Mutational analysis of a minibinder against the FDX-ACB domain of Helicobacter pylori phenylalanine--tRNA ligase

The starting design was a 93-residue minibinder that laid its second helix across the strands of the target, the FDX-ACB domain of the Helicobacter pylori phenylalanine--tRNA ligase beta subunit. All complexes were modelled, and every binding outcome is a prediction drawn from them, not a measurement.

Target sequence: SIYPSSVRDLTLIIDENTAFSGIKKALKDAQIPNLSEILPLDIFKESNNSIALSVRCVIHSLEKTLNDEEVNSAVQKALEILEKEFNARLK

Starting binder sequence: MVTVEVKKEGNILIFLVKLSTGQENEATVNLDTLEVKTRMLKPSDTDNPEDYDIAGDLLKEAIKEHSNLSDNDAEFYAQIIVGRIKLAYAKSQ

At one end of the helix, binder Asn72 hydrogen-bonded to the backbone of target Thr18 and touched Ala19. In the middle, binder Phe76 sat among target Phe20, Ile43, Ile51 and Leu53, with the binder's Tyr77, Gln79 and Ile80 adding contacts nearby. Farther along, binder Arg84 bonded to the backbone of target Leu41, and binder Leu87 rested on target Leu39. Binder Lys86 formed a salt bridge with target Glu37 but lay near the like charge of target Lys24. Each variant was made from and compared with the best design so far, called the parent.

I80T placed a smaller, more polar side chain where binder Ile80 had touched target Pro40, Leu41 and Asp42. Predicted binding was essentially unchanged, and the parent was kept. Threonine held on to Leu41 and Asp42, but both it and binder Gln79 lost target Pro40, while binder Phe76 reached target Ile14. These shifts may have offset each other.

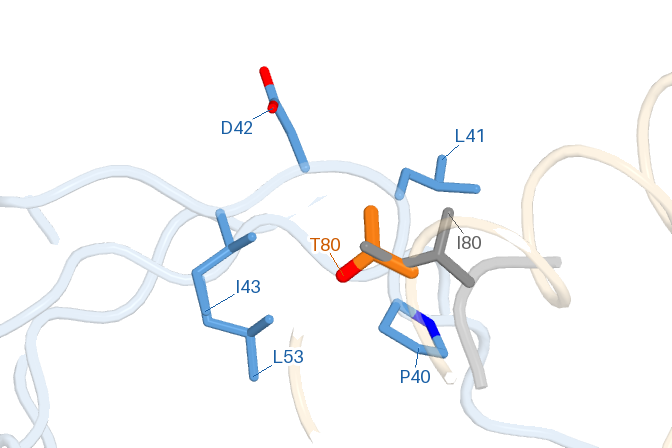
I80T is shown with the old side chain in gray, the new one in orange, and target Pro40, Leu41, Asp42, Ile43 and Leu53 in blue. Only one of the repeated predictions is pictured each time, with dashes for its possible hydrogen bonds; a bond that most other predictions lack is treated as absent in the text.

L87N exchanged the binder leucine lying on target Leu39 for a polar amide. The result was a predicted loss. The variant could not be placed reliably on the target, so its contacts were unknown, but asparagine is plausibly a poor partner for a nonpolar leucine.

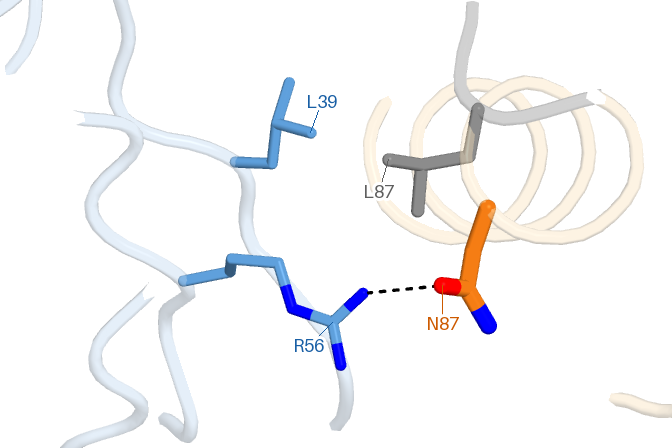
L87N is shown with target Leu39 and Arg56.

E75H and L87V were made together. Binder Glu75 had only grazed target Ser21, and binder Leu87 lay against target Leu39. This pair gave a predicted loss, with no dependable model of the complex. Valine may have been too short to substitute for leucine, though its effect could not be separated from that of the histidine.

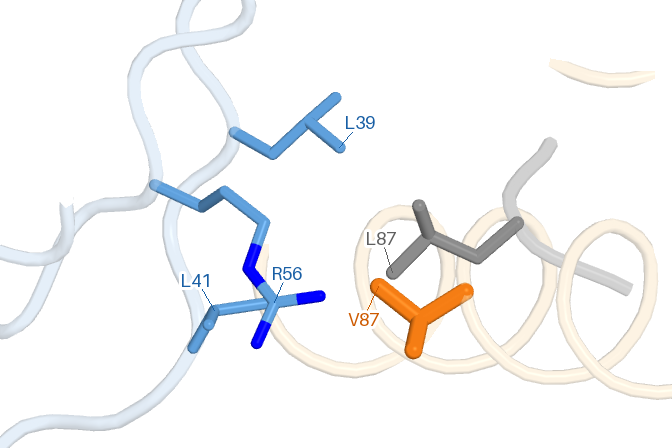
L87V is shown with target Leu39, Leu41 and Arg56.

D73L replaced a binder aspartate that had no consistent contact with the target. A predicted gain followed, and the variant became the parent. The new leucine just brushed target Ile43, and binder Phe76 picked up target Ile14. So little direct contact hardly explains the gain; removing a charge from the rim of a hydrophobic patch may have mattered more.

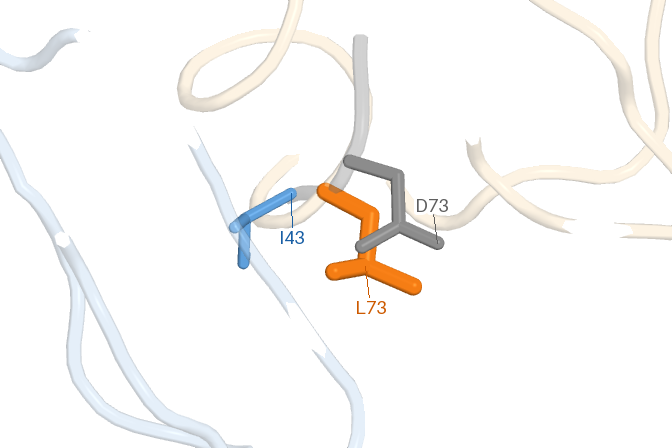
D73L is shown beside target Ile43.

I80T was then made on the parent carrying Leu73, in which binder Ile80 touched target Pro40, Leu41, Asp42 and Ile43. It produced a large predicted gain and was carried forward. Threonine retained all of these partners except Pro40. Elsewhere, binder Leu73 met target Glu16, binder Asn72 traded its bond to the target Thr18 backbone for packing against Asn17 and Thr18, and binder Phe76 left target Ile14. The smaller side chain may have let the helix settle differently. Since the same mutation had been neutral before, its benefit appeared to depend on Leu73.

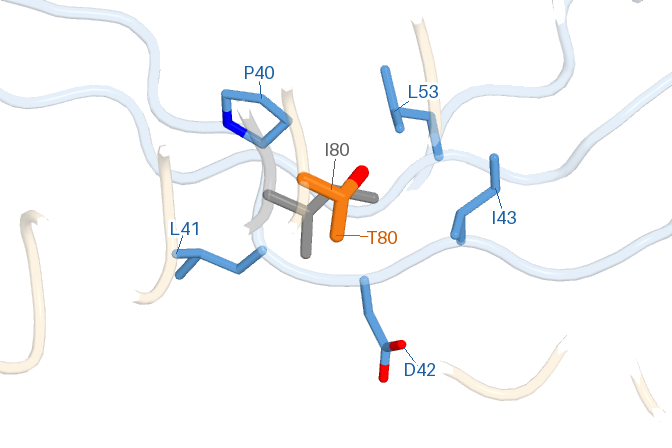
I80T is shown with target Pro40, Leu41, Asp42, Ile43 and Leu53.

T80L put a larger, nonpolar residue in place of the binder threonine that sat on target Leu41, Asp42 and Ile43. The predicted loss was large, and no trustworthy placement emerged. With isoleucine also behind threonine in this background, the likely reading was that the helix had little room for bulk here, although threonine's hydroxyl might also have counted.

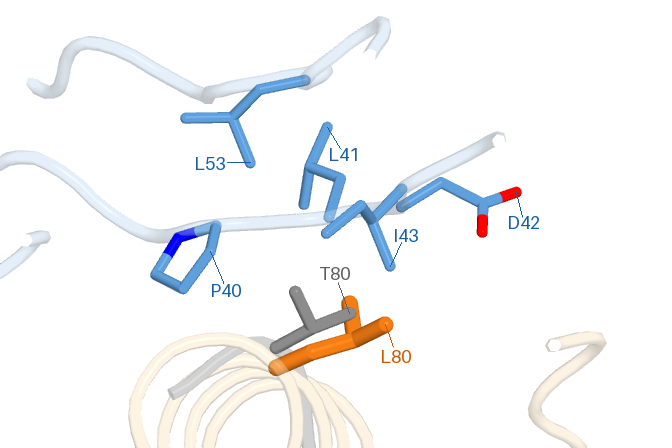
T80L is shown against target Pro40 through Ile43, along with Leu53.

N72D turned an amide into an acid. In the parent, binder Asn72 bonded to the backbone of target Asn17 and nestled against Asn17, Thr18 and Ala19. The prediction hardly moved, and asparagine stayed. Aspartate kept the packing on Asn17 and Thr18 but lacked the hydrogen bond, while binder Glu75 gained one to the backbone of target Ser21. Similar shape and this new bond may have made up the difference.

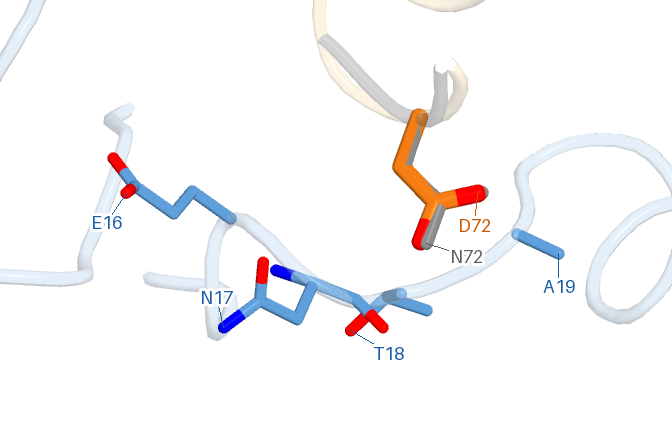
N72D is shown with target Glu16, Asn17, Thr18 and Ala19.

L73F introduced an aromatic ring where binder Leu73 leaned on target Glu16. This brought a large predicted loss. The modelling did not settle on a bound arrangement, so it was only a guess that the rigid ring fitted this edge less easily than leucine.

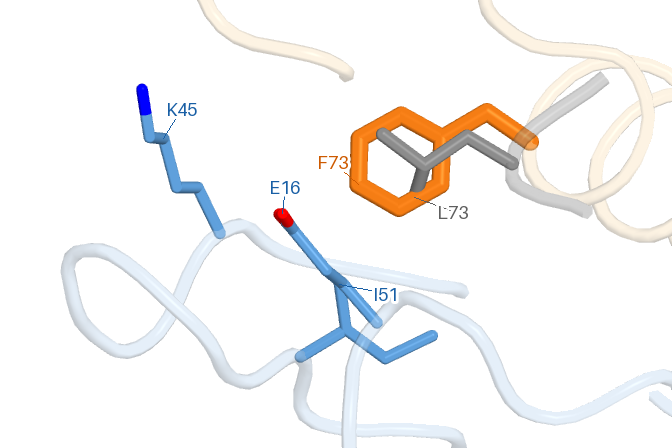
L73F is shown with target Glu16, Lys45 and Ile51.

L87F enlarged binder Leu87, which in this parent contacted target Leu41. The variant showed a predicted loss. Phenylalanine lay against target Arg56 instead, giving up the nonpolar partner. Taken with the asparagine and valine variants, this suggested that both the size and the aliphatic character of leucine suited the position.

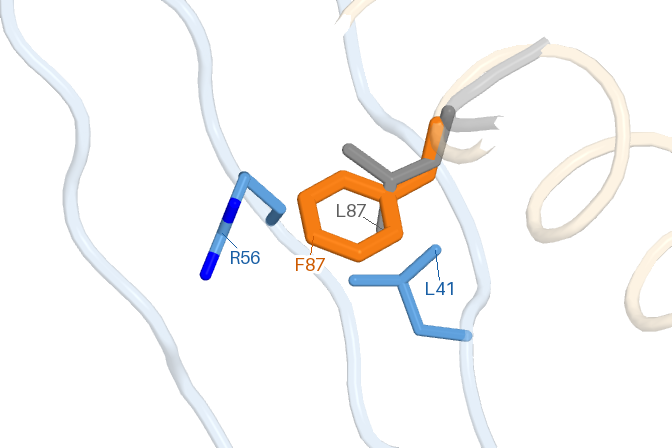
L87F is shown with target Leu41 and Arg56.

Q79I and R84Y came as a pair. Binder Gln79 had touched target Phe20, while binder Arg84 lay on target Leu41, bonded to its backbone and formed a salt bridge with Asp42. A large predicted loss resulted, and the binder's position became uncertain. Tyrosine cannot reproduce the salt bridge, which made it a likely cause, but a contribution from the isoleucine could not be excluded.

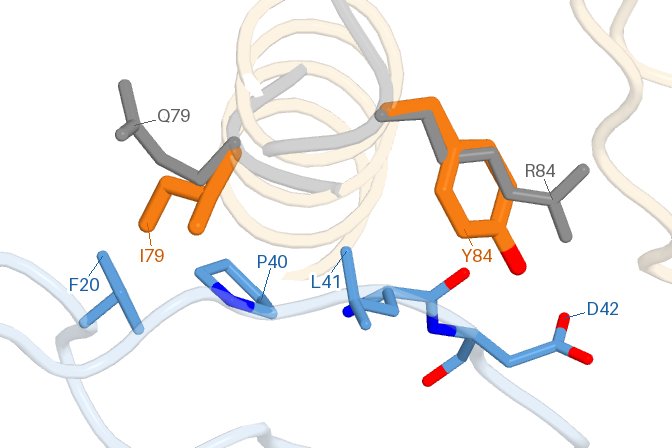
Q79I and R84Y are shown with the variant laid onto the parent's pose, near target Phe20, Pro40, Leu41 and Asp42.

N72I put a branched hydrocarbon in place of the binder asparagine that bonded to the target Asn17 backbone and followed the loop through Ala19. In the prediction, this was a large loss. Isoleucine touched only Asn17; binder Leu73 also lost target Glu16, and binder Glu75 no longer packed against target Phe20. As aspartate had been tolerated without the hydrogen bond, the loop seemed to need a compact polar neighbour more than that particular bond.

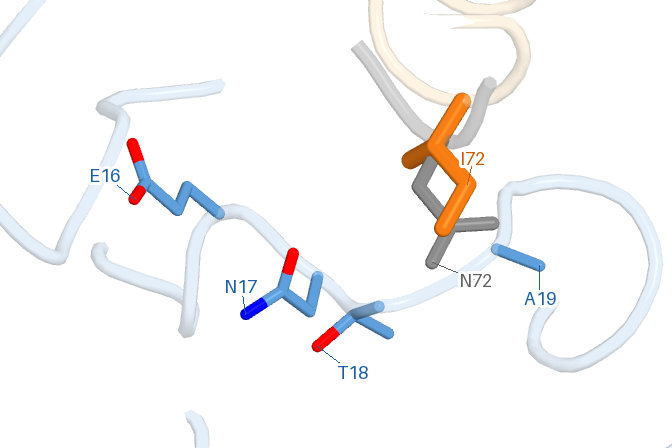
N72I is shown with target Glu16, Asn17, Thr18 and Ala19.

F76M and Y77V removed adjacent aromatic rings from the binder. Phe76 had been surrounded by target Thr18, Phe20, Ile43, Ile51 and Leu53, and binder Tyr77 had rested on target Ile43. Together they gave a predicted gain, and both entered the parent. Methionine kept all of the phenylalanine's partners, valine only skimmed Ile43, and binder Leu73 lost target Glu16. New contacts appeared outside the helix: binder Thr33 made a backbone-to-backbone hydrogen bond with target Lys45, and binder Leu34 met target Ile43 and Phe44. Slimmer side chains may have let the binder's fourth strand approach, though neither mutation was tested alone.

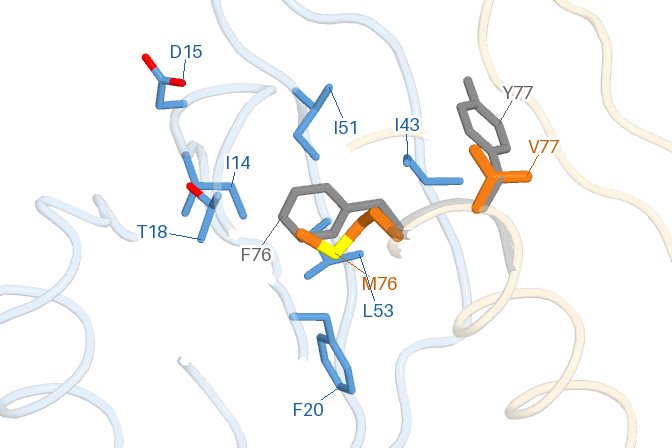
F76M and Y77V are shown among target residues including Thr18, Phe20, Ile43, Ile51 and Leu53.

M40R changed a methionine on the binder's fourth strand that had no lasting contact with the target. Neither gain nor loss was predicted, and the parent stood. Arginine found no steady partner either, although binder Leu73 lost target Ile51. The position probably lay too far from the interface to matter.

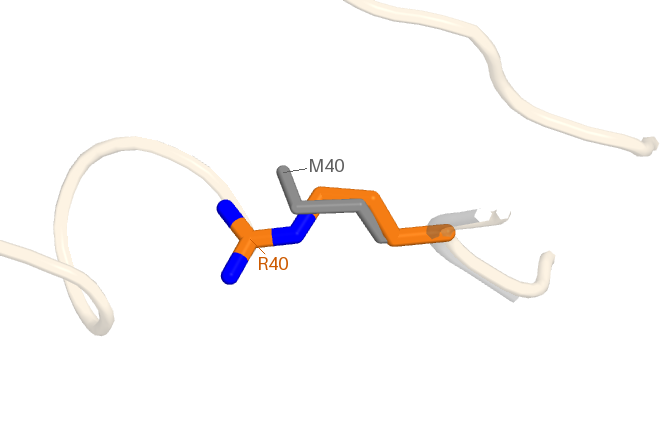
M40R is shown with no target residue close enough to be drawn.

T80K and G83Q installed long polar side chains on the binder helix. Thr80 had lain along target Pro40 through Ile43, and binder Gly83 had lightly touched target Pro40 and Leu41. The outcome was a large predicted loss. The binder adopted a different pose, in which neither new residue held a contact with the target. Crowding at a close approach was a reasonable inference, in keeping with T80L, but either mutation could have been responsible.

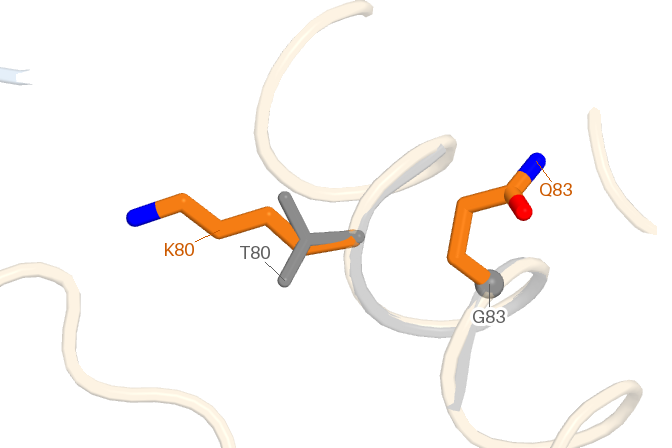
T80K and G83Q are shown with the parent laid onto the new pose, where no target residue is near enough to be drawn.

L34P replaced the binder leucine that spanned target Ile43, Phe44 and Lys45. Predicted binding stayed about level, so the mutation was not adopted. Proline still touched Ile43 and Phe44, which perhaps sufficed, although it did not pack against Lys45 and binder Leu73 lost target Ile51.

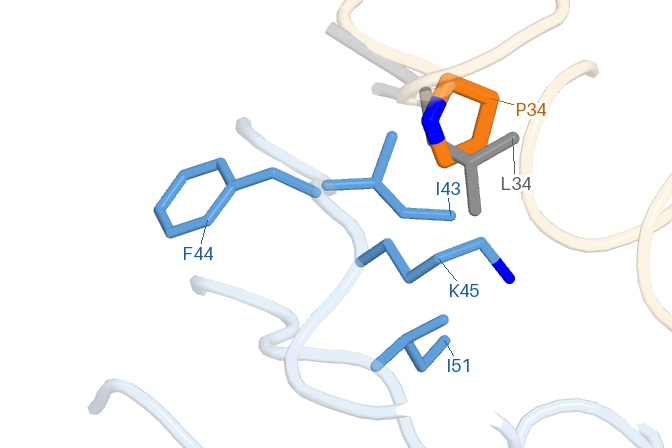
L34P is shown with target Ile43, Phe44, Lys45 and Ile51.

Q79M substituted a nonpolar chain of similar length for the binder glutamine beside target Phe20. It made no appreciable difference to the prediction, and glutamine was retained. Methionine met the same ring, suggesting that either flexible side chain could supply this contact.

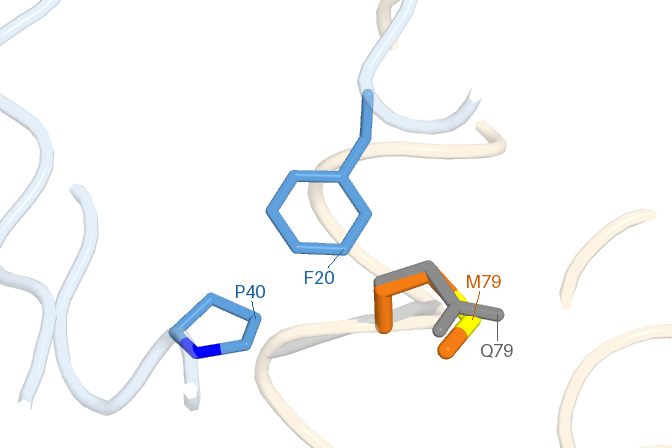
Q79M is shown with target Phe20 and Pro40.

L34E brought a negative charge to the binder position that covered target Ile43, Phe44 and Lys45. The variant was predicted to be on a par with the parent, which was kept. Glutamate packed against Lys45 and formed a salt bridge with it, but left Ile43 and Phe44 and came near the like charge of target Glu16. Binder Leu73 also lost target Ile51. The new attraction probably only balanced these costs.

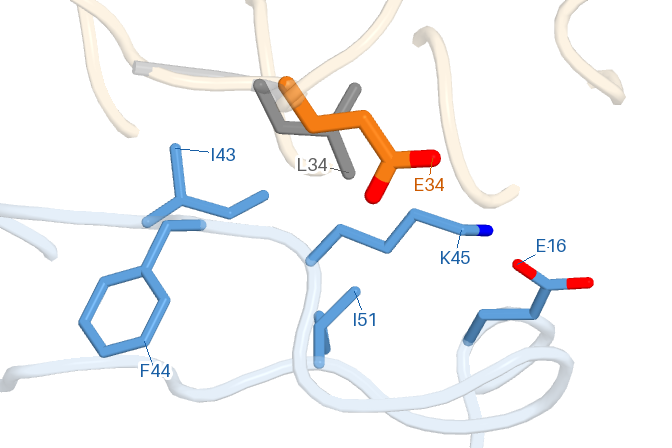
L34E is shown with target Glu16, Ile43, Phe44, Lys45 and Ile51.

E35K was combined with L73F. Binder Glu35 had made marginal contact with target Ile43, and binder Leu73 sat on target Ile51. The combination came out as a predicted loss. The lysine formed a salt bridge with target Asp42, the phenylalanine touched target Glu16 and Ile51, and binder Glu75 and Val77 gained packing on target Ser21 and Ile43, respectively. However, binder Leu34 lost target Phe44, and binder Ser70 lost its hydrogen bond to target Asn17. These contacts did not clearly explain the result. The earlier L73F variant cast suspicion on the ring, but the lysine was never tested alone.

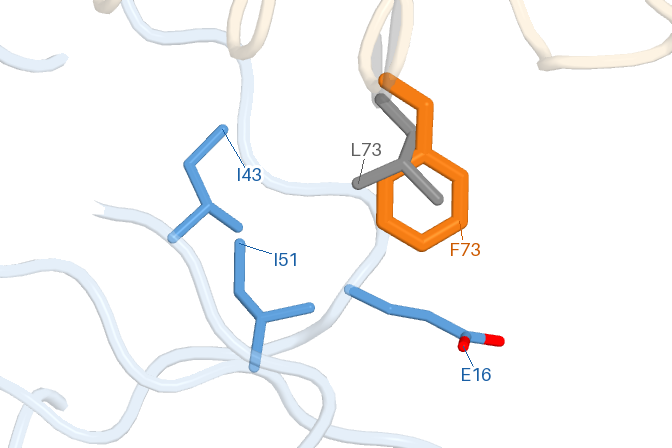
L73F is shown with target Glu16, Ile43 and Ile51.

The best design overall carried D73L, F76M, Y77V and I80T. It showed a large predicted gain over the start, and its interface was modelled with confidence.

Final binder sequence: MVTVEVKKEGNILIFLVKLSTGQENEATVNLDTLEVKTRMLKPSDTDNPEDYDIAGDLLKEAIKEHSNLSDNLAEMVAQTIVGRIKLAYAKSQ

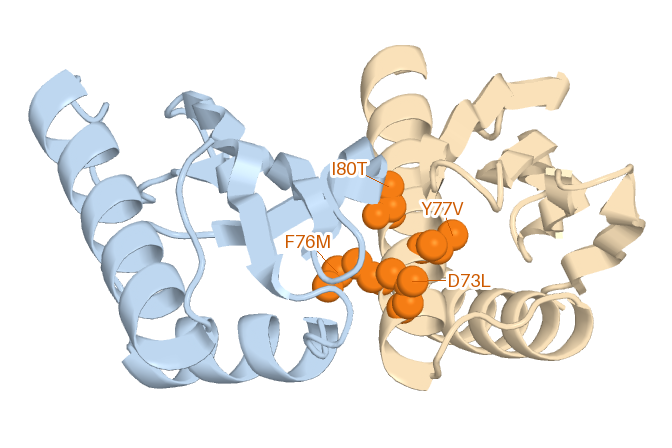
The whole final complex is shown with the target in pale blue, the binder in pale orange, and the side chains that differ from the start as orange spheres.

Against this target, the predictions favored a helix with modestly sized side chains at its centre. Binder Met76 filled the hydrophobic patch formed by target Phe20, Ile43, Ile51 and Leu53, and together with binder Val77 it was preferred to the aromatic pair. Beside them, binder position 73 did best as leucine. Once that leucine was present, position 80 did best as a small threonine against target Pro40 through Ile43.

Around this core, the predictions favored a compact polar residue, asparagine or aspartate, at binder position 72, facing the target loop at Asn17 and Thr18. At the other end they favored binder Leu87 on target Leu41 and, probably, binder Arg84 for its bonds to target Leu41 and Asp42. The best model also joined binder Ser70, Glu75, Lys86 and Thr33 to target Asn17, Ser21, Glu37 and Lys45, respectively, though no variant isolated these polar links. Binder positions 34, 40 and 79 tolerated the replacements tried without benefit.

The predictions argued against isoleucine at binder position 72, phenylalanine at 73, added bulk at 80, and asparagine or phenylalanine at 87. They also disfavored the pairs E75H with L87V, Q79I with R84Y, and T80K with G83Q. A new salt bridge at the rim was not enough for a predicted gain in either variant that formed one.